The target was SecB, the protein-export chaperone from Pseudomonadota, and the binder was a nanobody; each chain is numbered straight through from its first residue.

Target, SecB: HFMTNGNGAPVEQAAPQLNVLAQYTKDLSFENPNAPASLGQQQQQPAINIQINVGANNLSENEYEVILSIEGKAETGGKVMFSFDLAYAGVFRIVNVPKENLHPLVMIECPRLLFPFAREIVATSVRD
Starting nanobody: QVQLVESGGGLVRTGGSLRLSCAASGSDLSFLLFKWYRQAPGLQREWIATILPRDTINYASSVEGRFTGSRENEETVYLYLNNLEPEDTAVYYCEVLNLPRSEYYWGQGTQVTVSS

The predicted pose of the binder on its target:
Amino acid sequence: HFMTNGNGAPVEQAAPQLNVLAQYTKDLSFENPNAPASLGQQQQQPAINIQINVGANNLSENEYEVILSIEGKAETGGKVMFSFDLAYAGVFRIVNVPKENLHPLVMIECPRLLFPFAREIVATSVRD
Amino acid sequence: QVQLVESGGGLVRTGGSLRLSCAASGSDLSFLLFKWYRQAPGLQREWIATILPRDTINYASSVEGRFTGSRENEETVYLYLNNLEPEDTAVYYCEVLNLPRSEYYWGQGTQVTVSS
């Protein structure tokens, strides 16, 4: 590296670190618009569609809010059996990571760390 | 909703110290991120420090080593101003971000005046 920190010598970097500072739900909704009464007989298995999106906001020098958005819908015969919408977020501190690796860490690894918690929230909401 | 009150400003001689406080009140006060700014006459607002929910604190290079932030609890943070110089004269503002709600709030500011 050609970079100096003002005193003319190269600086050896400390090891990369990724720390989770906070986790929280930003939005959660669940709807069951077609009550089970219309499905009291043997029915087709619902078609399930899941859409996952990731967003991020830079909160401070090394800190990012990463938002994992999960939308889902279960349909049978053109009718929505249930739907859900979850925005689950965490605040991550990322230091000593090369710039070219920062975007994949924020957009892939951080959401991966959030996903088990988000999945449990969705699973609990579906069970009622 | 959330209201912010800054306090602790005043008149102090060069080399002196002050403690500023920012207190949030209202509903839904979890996971607050606090920022300190200052604005000298005729200048744009300058970021000073960010205090994250778990007491991680980042400082602007212009004040690092002289100013120290701390969090007393989820609703109150301090900024300790040490070795003050006339160039530190400004209105100091607190901003809070409610992370779950993505809502921003500003305080009224507190005047710091450093005399020679």

Every structure and every outcome here was computed, with binding judged by a model's own confidence in the interface, and nothing was measured at the bench.

The first design carried F31I/P53D, one edit in the CDR1 loop and one in CDR2, and it was predicted to be a much stronger binder than the starting sequence. F31 had rested on the target's A22 and Y24, and I31 did the same. P53 had touched nothing, while D53 just grazed the target's L21. Nearby, the binder's T56 gained contact with E63, but R54 lost its hold on L21. Those contacts don't explain so large a gain, and we can't divide it between the edits. Both were carried forward.

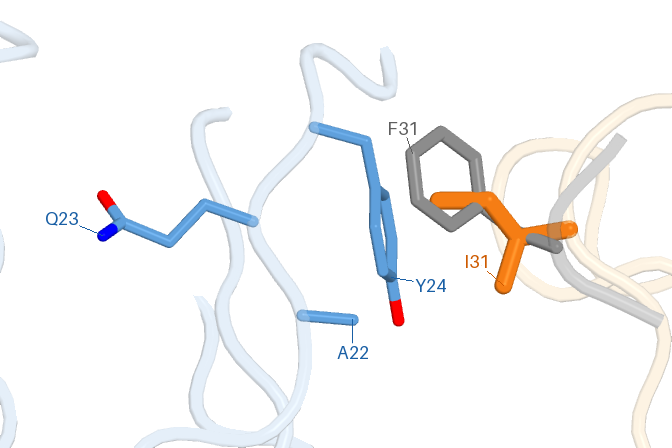
Close-up of F31I, with the old side chain in gray, the new one in orange and target residues A22, Q23 and Y24 in blue. These views use one predicted model apiece and draw its polar contacts as dashes; the discussion ignores those that don't recur across predictions.

Next came T50M/D55E, both in CDR2. Versus the parent sequence, this design was predicted to bind better. T50 had made only slight contact with the target's S60, whereas M50 sat firmly against it, probably because methionine is longer. Position 55 touched nothing before or after, and the binder's L52 lost its contact with E63. Both edits joined the parent sequence, with their separate shares unknown.

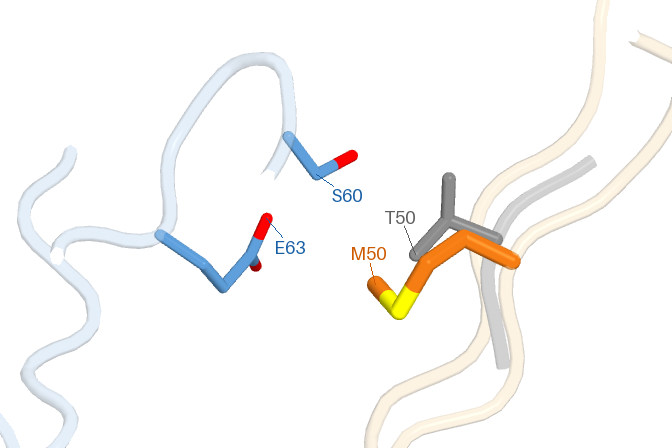
Close-up of T50M near target residues S60 and E63.

Then we moved to CDR3 with S102Y. The predicted effect on binding was strongly negative. In the parent sequence, S102 hydrogen-bonded to the target's K26. Y102 lost that bond and leaned on N57 instead. Tyrosine is far bulkier than serine, so it may simply not have fitted where the small polar side chain had been. The parent sequence stayed as it was.

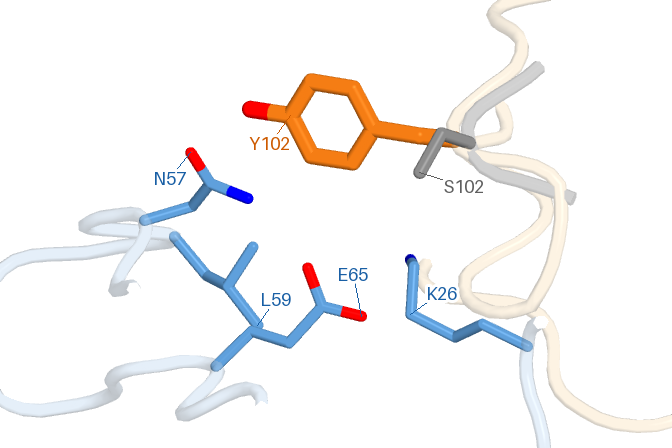
Close-up of S102Y with target residues K26, N57, L59 and E65.

L99T, also in CDR3, left what was predicted to be a much weaker binder. L99 had packed against the target's Y24 and L59, while its backbone hydrogen-bonded to K26. With T99 the model no longer settled on a pose it trusted, so there were no new contacts to read. Threonine is smaller and more polar, which probably suits those nonpolar neighbors less well. The edit was dropped.

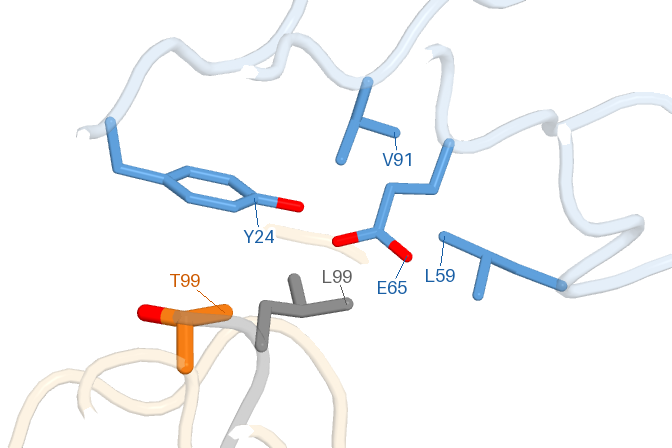
Close-up of L99T, laid onto the earlier design's pose, with target residues Y24, L59, E65 and V91.

N58S/L99R paired a CDR2 edit with one in CDR3. Versus the parent sequence, it was predicted to bind much worse. N58 had hydrogen-bonded to the target's S60 and E63, and L99 had its place on Y24 and L59. Neither replacement was placed reliably. A charged arginine is likely a poor swap for leucine there, but the pair can't tell us what N58S did. Neither edit was kept.

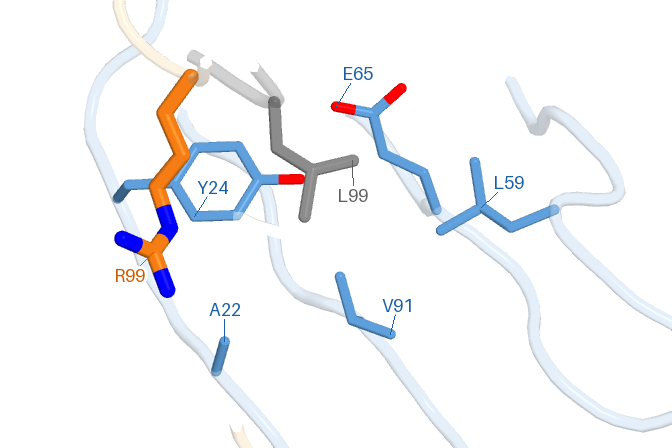
Close-up of L99R, laid onto the earlier design's pose, with target residues A22, Y24, L59, E65 and V91.

Back at position 102, S102G was predicted to be neutral for binding. Glycine has no side chain to replace serine's hydrogen bond to the target's K26, and only a light contact remained. Meanwhile the binder's L99 picked up V91, which may have offset the loss. With no predicted gain, the parent sequence kept its serine.

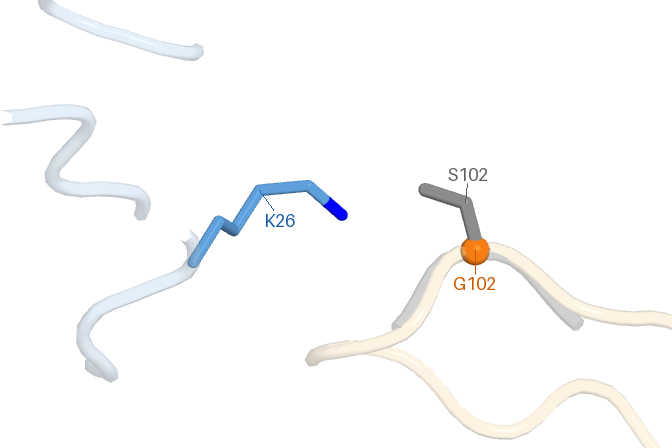
Close-up of S102G with target residue K26.

I31F/L33A changed two CDR1 positions, and the model expected a much weaker binder. I31 had been packing on the target's Y24 and L33 on L59. The new interface couldn't be modelled with confidence. Alanine offers less nonpolar surface to L59, which may have hurt, but the phenylalanine came along with it, so the blame stays shared. The parent sequence went on unchanged.

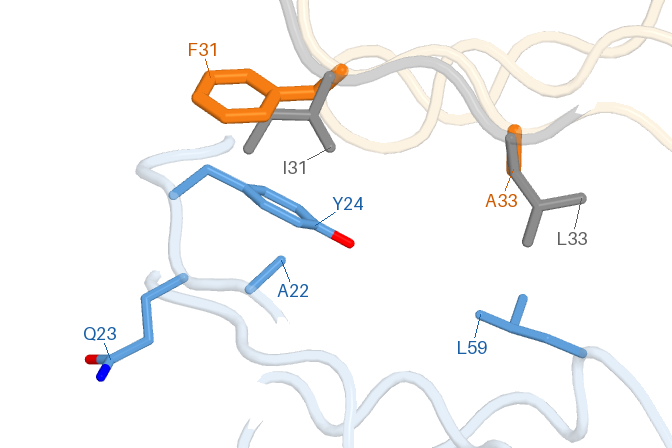
Close-up of I31F/L33A with target residues A22, Q23, Y24 and L59.

I31R/L99S reached across CDR1 and CDR3. Versus the parent sequence, this design was predicted to bind far less well. Both original side chains had packed on the target's Y24, with L99 also covering L59. The edits put a charged and a small polar side chain in their place, probably a poor match for those nonpolar contacts. No dependable pose came back, and neither edit was kept.

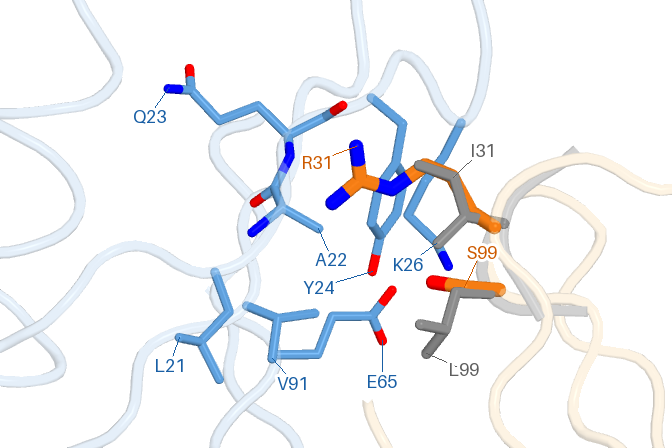
Close-up of I31R/L99S, laid onto the earlier design's pose, with target residues including Y24, K26 and V91.

With T56I/S102R, in CDR2 and CDR3, the predicted effect on binding was strongly negative. T56 had touched the target's L21 and E63, and S102 had bonded to K26. The model gave no trustworthy view of the replacements. Arginine and K26 are both positively charged, so repulsion is a plausible part of the story, though T56I can't be cleared or blamed. Both were set aside.

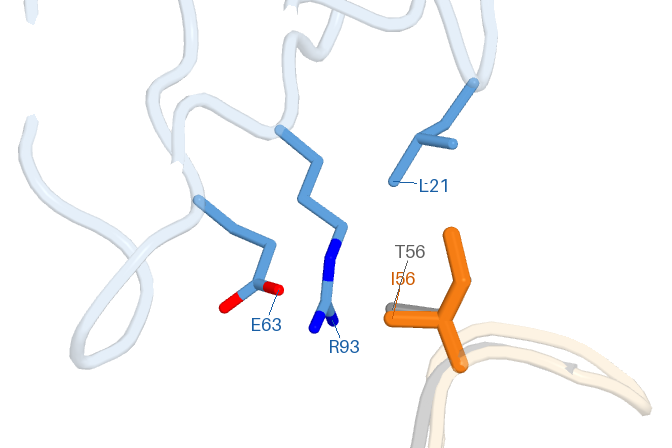
Close-up of T56I, laid onto the earlier design's pose, with target residues L21, E63 and R93.

K35R/S102Y left a much weaker binder, according to the prediction. K35, in CDR1, had used its side chain to hydrogen-bond to the backbone of the target's L59, and S102 had its bond to K26. Neither new contact could be read reliably. S102Y had already looked just as harmful alone, so this design says little about K35R. The parent sequence still stood.

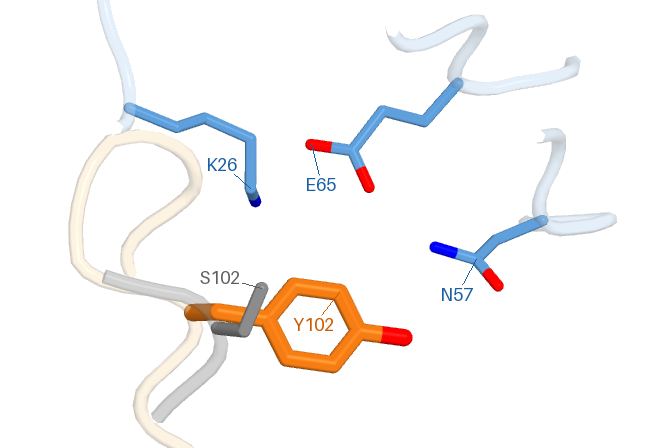
Close-up of S102Y, from the design K35R/S102Y, with target residues K26, N57 and E65.

M50S went back to CDR2 as a single edit. Versus the parent sequence, it was predicted to bind worse. M50 had packed on the target's S60, while the shorter S50 only brushed it, and that lost contact is the likely reason. Because this edit stood alone, it supports methionine having had a share in the earlier T50M/D55E gain. M50 stayed.

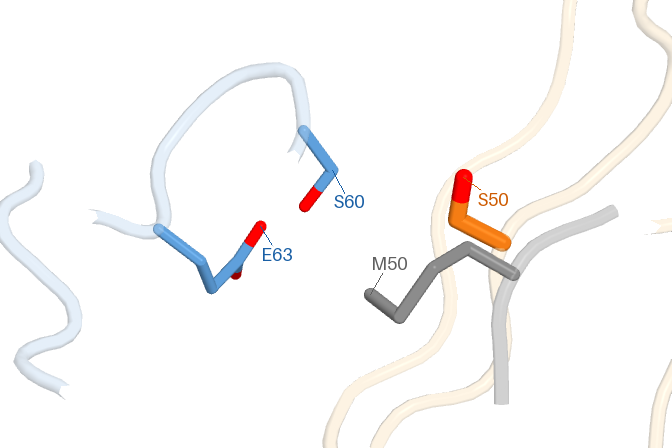
Close-up of M50S with target residues S60 and E63.

For L33R/L99N, in CDR1 and CDR3, the predicted effect on binding was strongly negative. Both leucines had packed on the target's L59, and L99 had also covered Y24. The model found no arrangement it could stand behind. Putting a charged and a polar side chain against that nonpolar surface probably hurt, in shares we can't separate. The parent sequence kept both leucines.

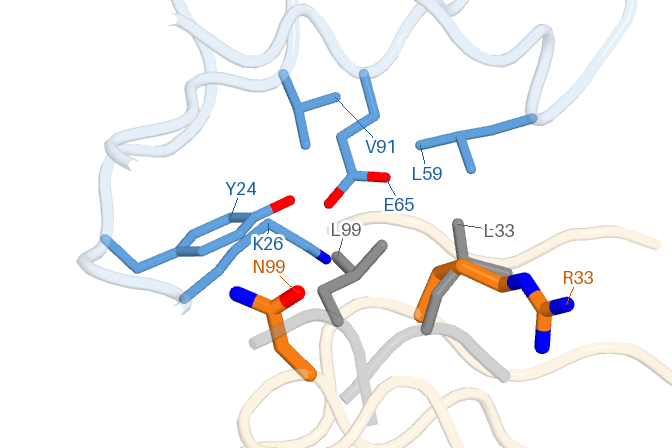
Close-up of L33R/L99N, laid onto the earlier design's pose, with target residues including Y24, K26 and L59.

T56F/N58Q, both in CDR2, was predicted to leave a much weaker binder. That's a puzzle, because F56 held T56's contacts with the target's L21 and E63 and added R93, and the binder's L99 gained V91. On the other side, Q58 kept the hydrogen bond to S60 but lost the one to E63, and M50 came off S60. Those losses may matter, but the contacts don't settle it. Neither edit was kept.

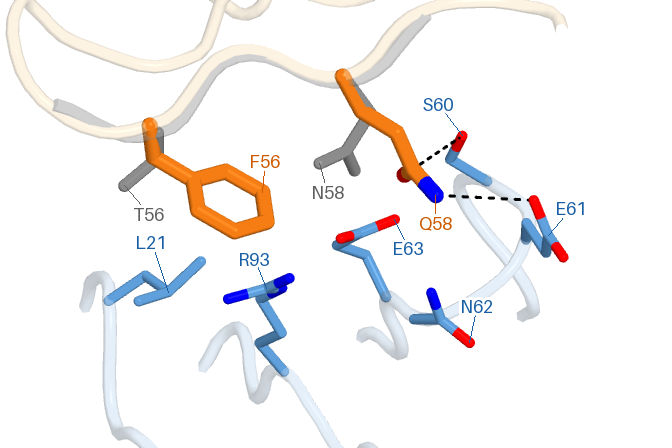
Close-up of T56F/N58Q, with the old binder laid onto the new pose, and target residues including L21, S60, E63 and R93.

L99F tried a larger nonpolar side chain in CDR3. Versus the parent sequence, it was predicted to bind much worse. The leucine's packing on the target's Y24 and L59 could no longer be modelled with confidence. Phenylalanine is nonpolar too, so polarity can't be the reason here; its bulk may be. L99 stayed.

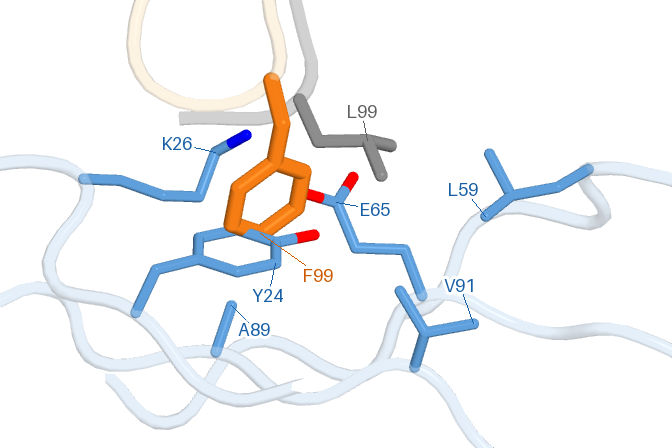
Close-up of L99F, laid onto the earlier design's pose, with target residues including Y24, K26, L59 and V91.

I31Y/S102R, in CDR1 and CDR3, had a strongly negative predicted effect on binding. I31 had packed on the target's Y24 and S102 had bonded to K26, and neither replacement got a reliable placement. Arginine's positive charge near K26 is again a reasonable suspect, but I31Y was never tried without it. Both edits were dropped.

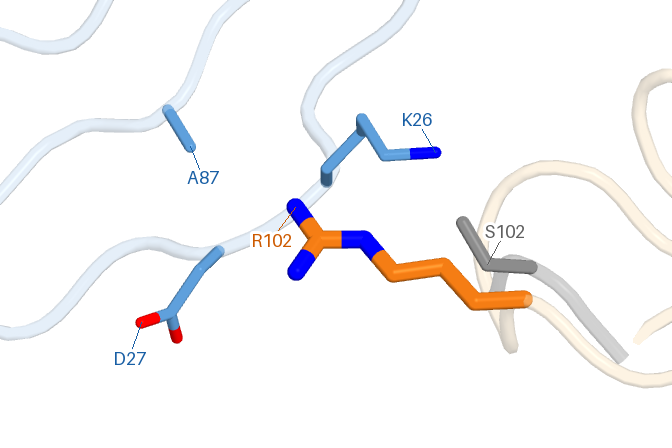
Close-up of S102R, laid onto the earlier design's pose, with target residues K26, D27 and A87.

I31E/L33G, both in CDR1, left a much weaker binder by the model's estimate. E31 and G33 touched nothing, so the packing on the target's Y24 and L59 from those positions was gone. The binder's W47, outside the loops, moved onto S60 and E61, but N58 lost its bond to S60. Losing two nonpolar contacts probably outweighed what W47 gained. The parent sequence carried on.

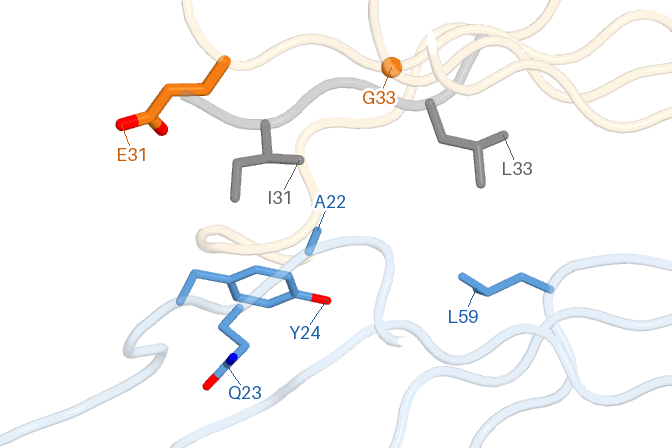
Close-up of I31E/L33G with target residues A22, Q23, Y24 and L59.

T56Y was a single edit in CDR2. Versus the parent sequence, it was predicted to bind better. Y56 kept T56's contacts with the target's L21 and E63, then added packing on R93 and a hydrogen bond to E63. L99 gained V91, while N58 lost its bond to S60. Tyrosine brings both a broad ring and a polar hydroxyl, which likely suits this mixed patch. The edit was carried forward.

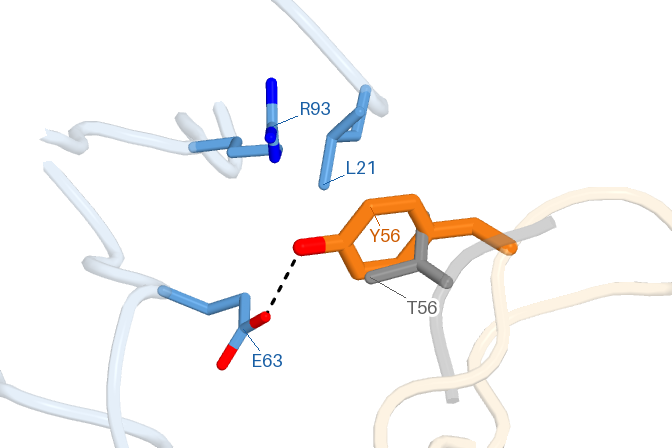
Close-up of T56Y with target residues L21, E63 and R93.

S102G then came round again, now alongside Y56, and its predicted effect on binding was negative. As before, the hydrogen bond to the target's K26 gave way to a slight touch. This time L99 was already on V91 in the parent sequence, so there was no such gain to offset the loss, which may be why the result differed. S102 stayed.

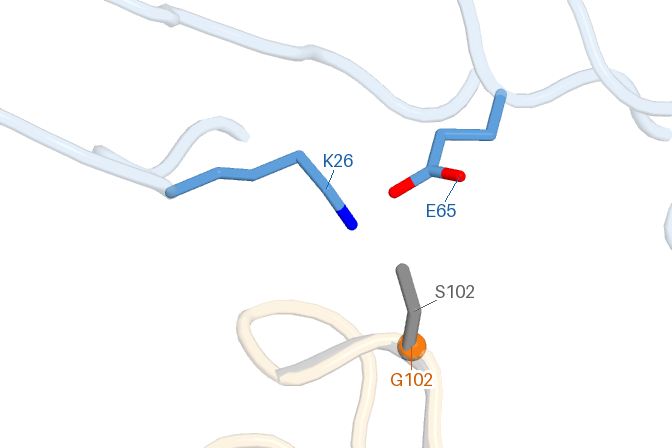
Close-up of S102G with target residues K26 and E65.

So the best design was the parent sequence left standing, with F31I, T50M, P53D, D55E and T56Y, and it was predicted to bind far better than the start.

Final nanobody: QVQLVESGGGLVRTGGSLRLSCAASGSDLSILLFKWYRQAPGLQREWIAMILDREYINYASSVEGRFTGSRENEETVYLYLNNLEPEDTAVYYCEVLNLPRSEYYWGQGTQVTVSS

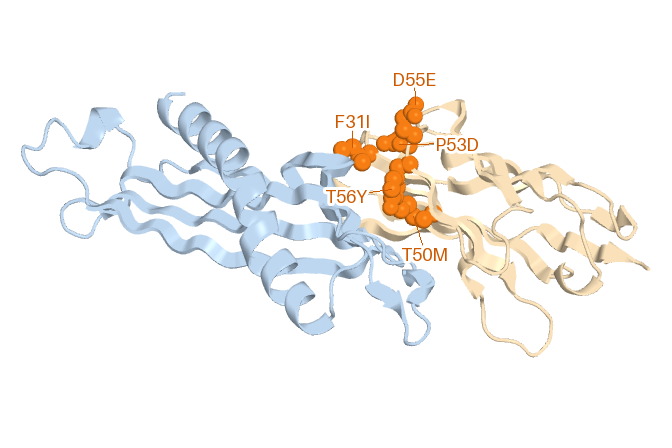
The whole final complex, target in pale blue and binder in pale orange, with side chains that differ from the start as orange spheres.

What did this target want, as far as the predictions go? They favored leucine at 99, against the target's Y24, L59 and V91. Threonine and phenylalanine each failed there alone, so being nonpolar wasn't enough; size seemed to matter too. Position 102 favored a small side chain, ideally serine bonding to K26. Glycine ranged from neutral to worse, tyrosine was poor, and arginine looked risky, though only in pairs.

In CDR2, the predictions favored methionine at 50, against S60 and E63, and tyrosine at 56, where L21, E63 and R93 reward a ring that can also hydrogen-bond. Asparagine at 58, bonding to E63, is worth keeping, but its replacements were only tested alongside other edits.

The same doubt covers CDR1. Isoleucine at 31 on Y24, leucine at 33 on L59 and lysine at 35 on the L59 backbone were all in the best design, and every paired edit that changed them later was predicted to do much worse. The safest reading is to keep those nonpolar contacts, avoid putting charge into them, and test the uncertain positions one at a time.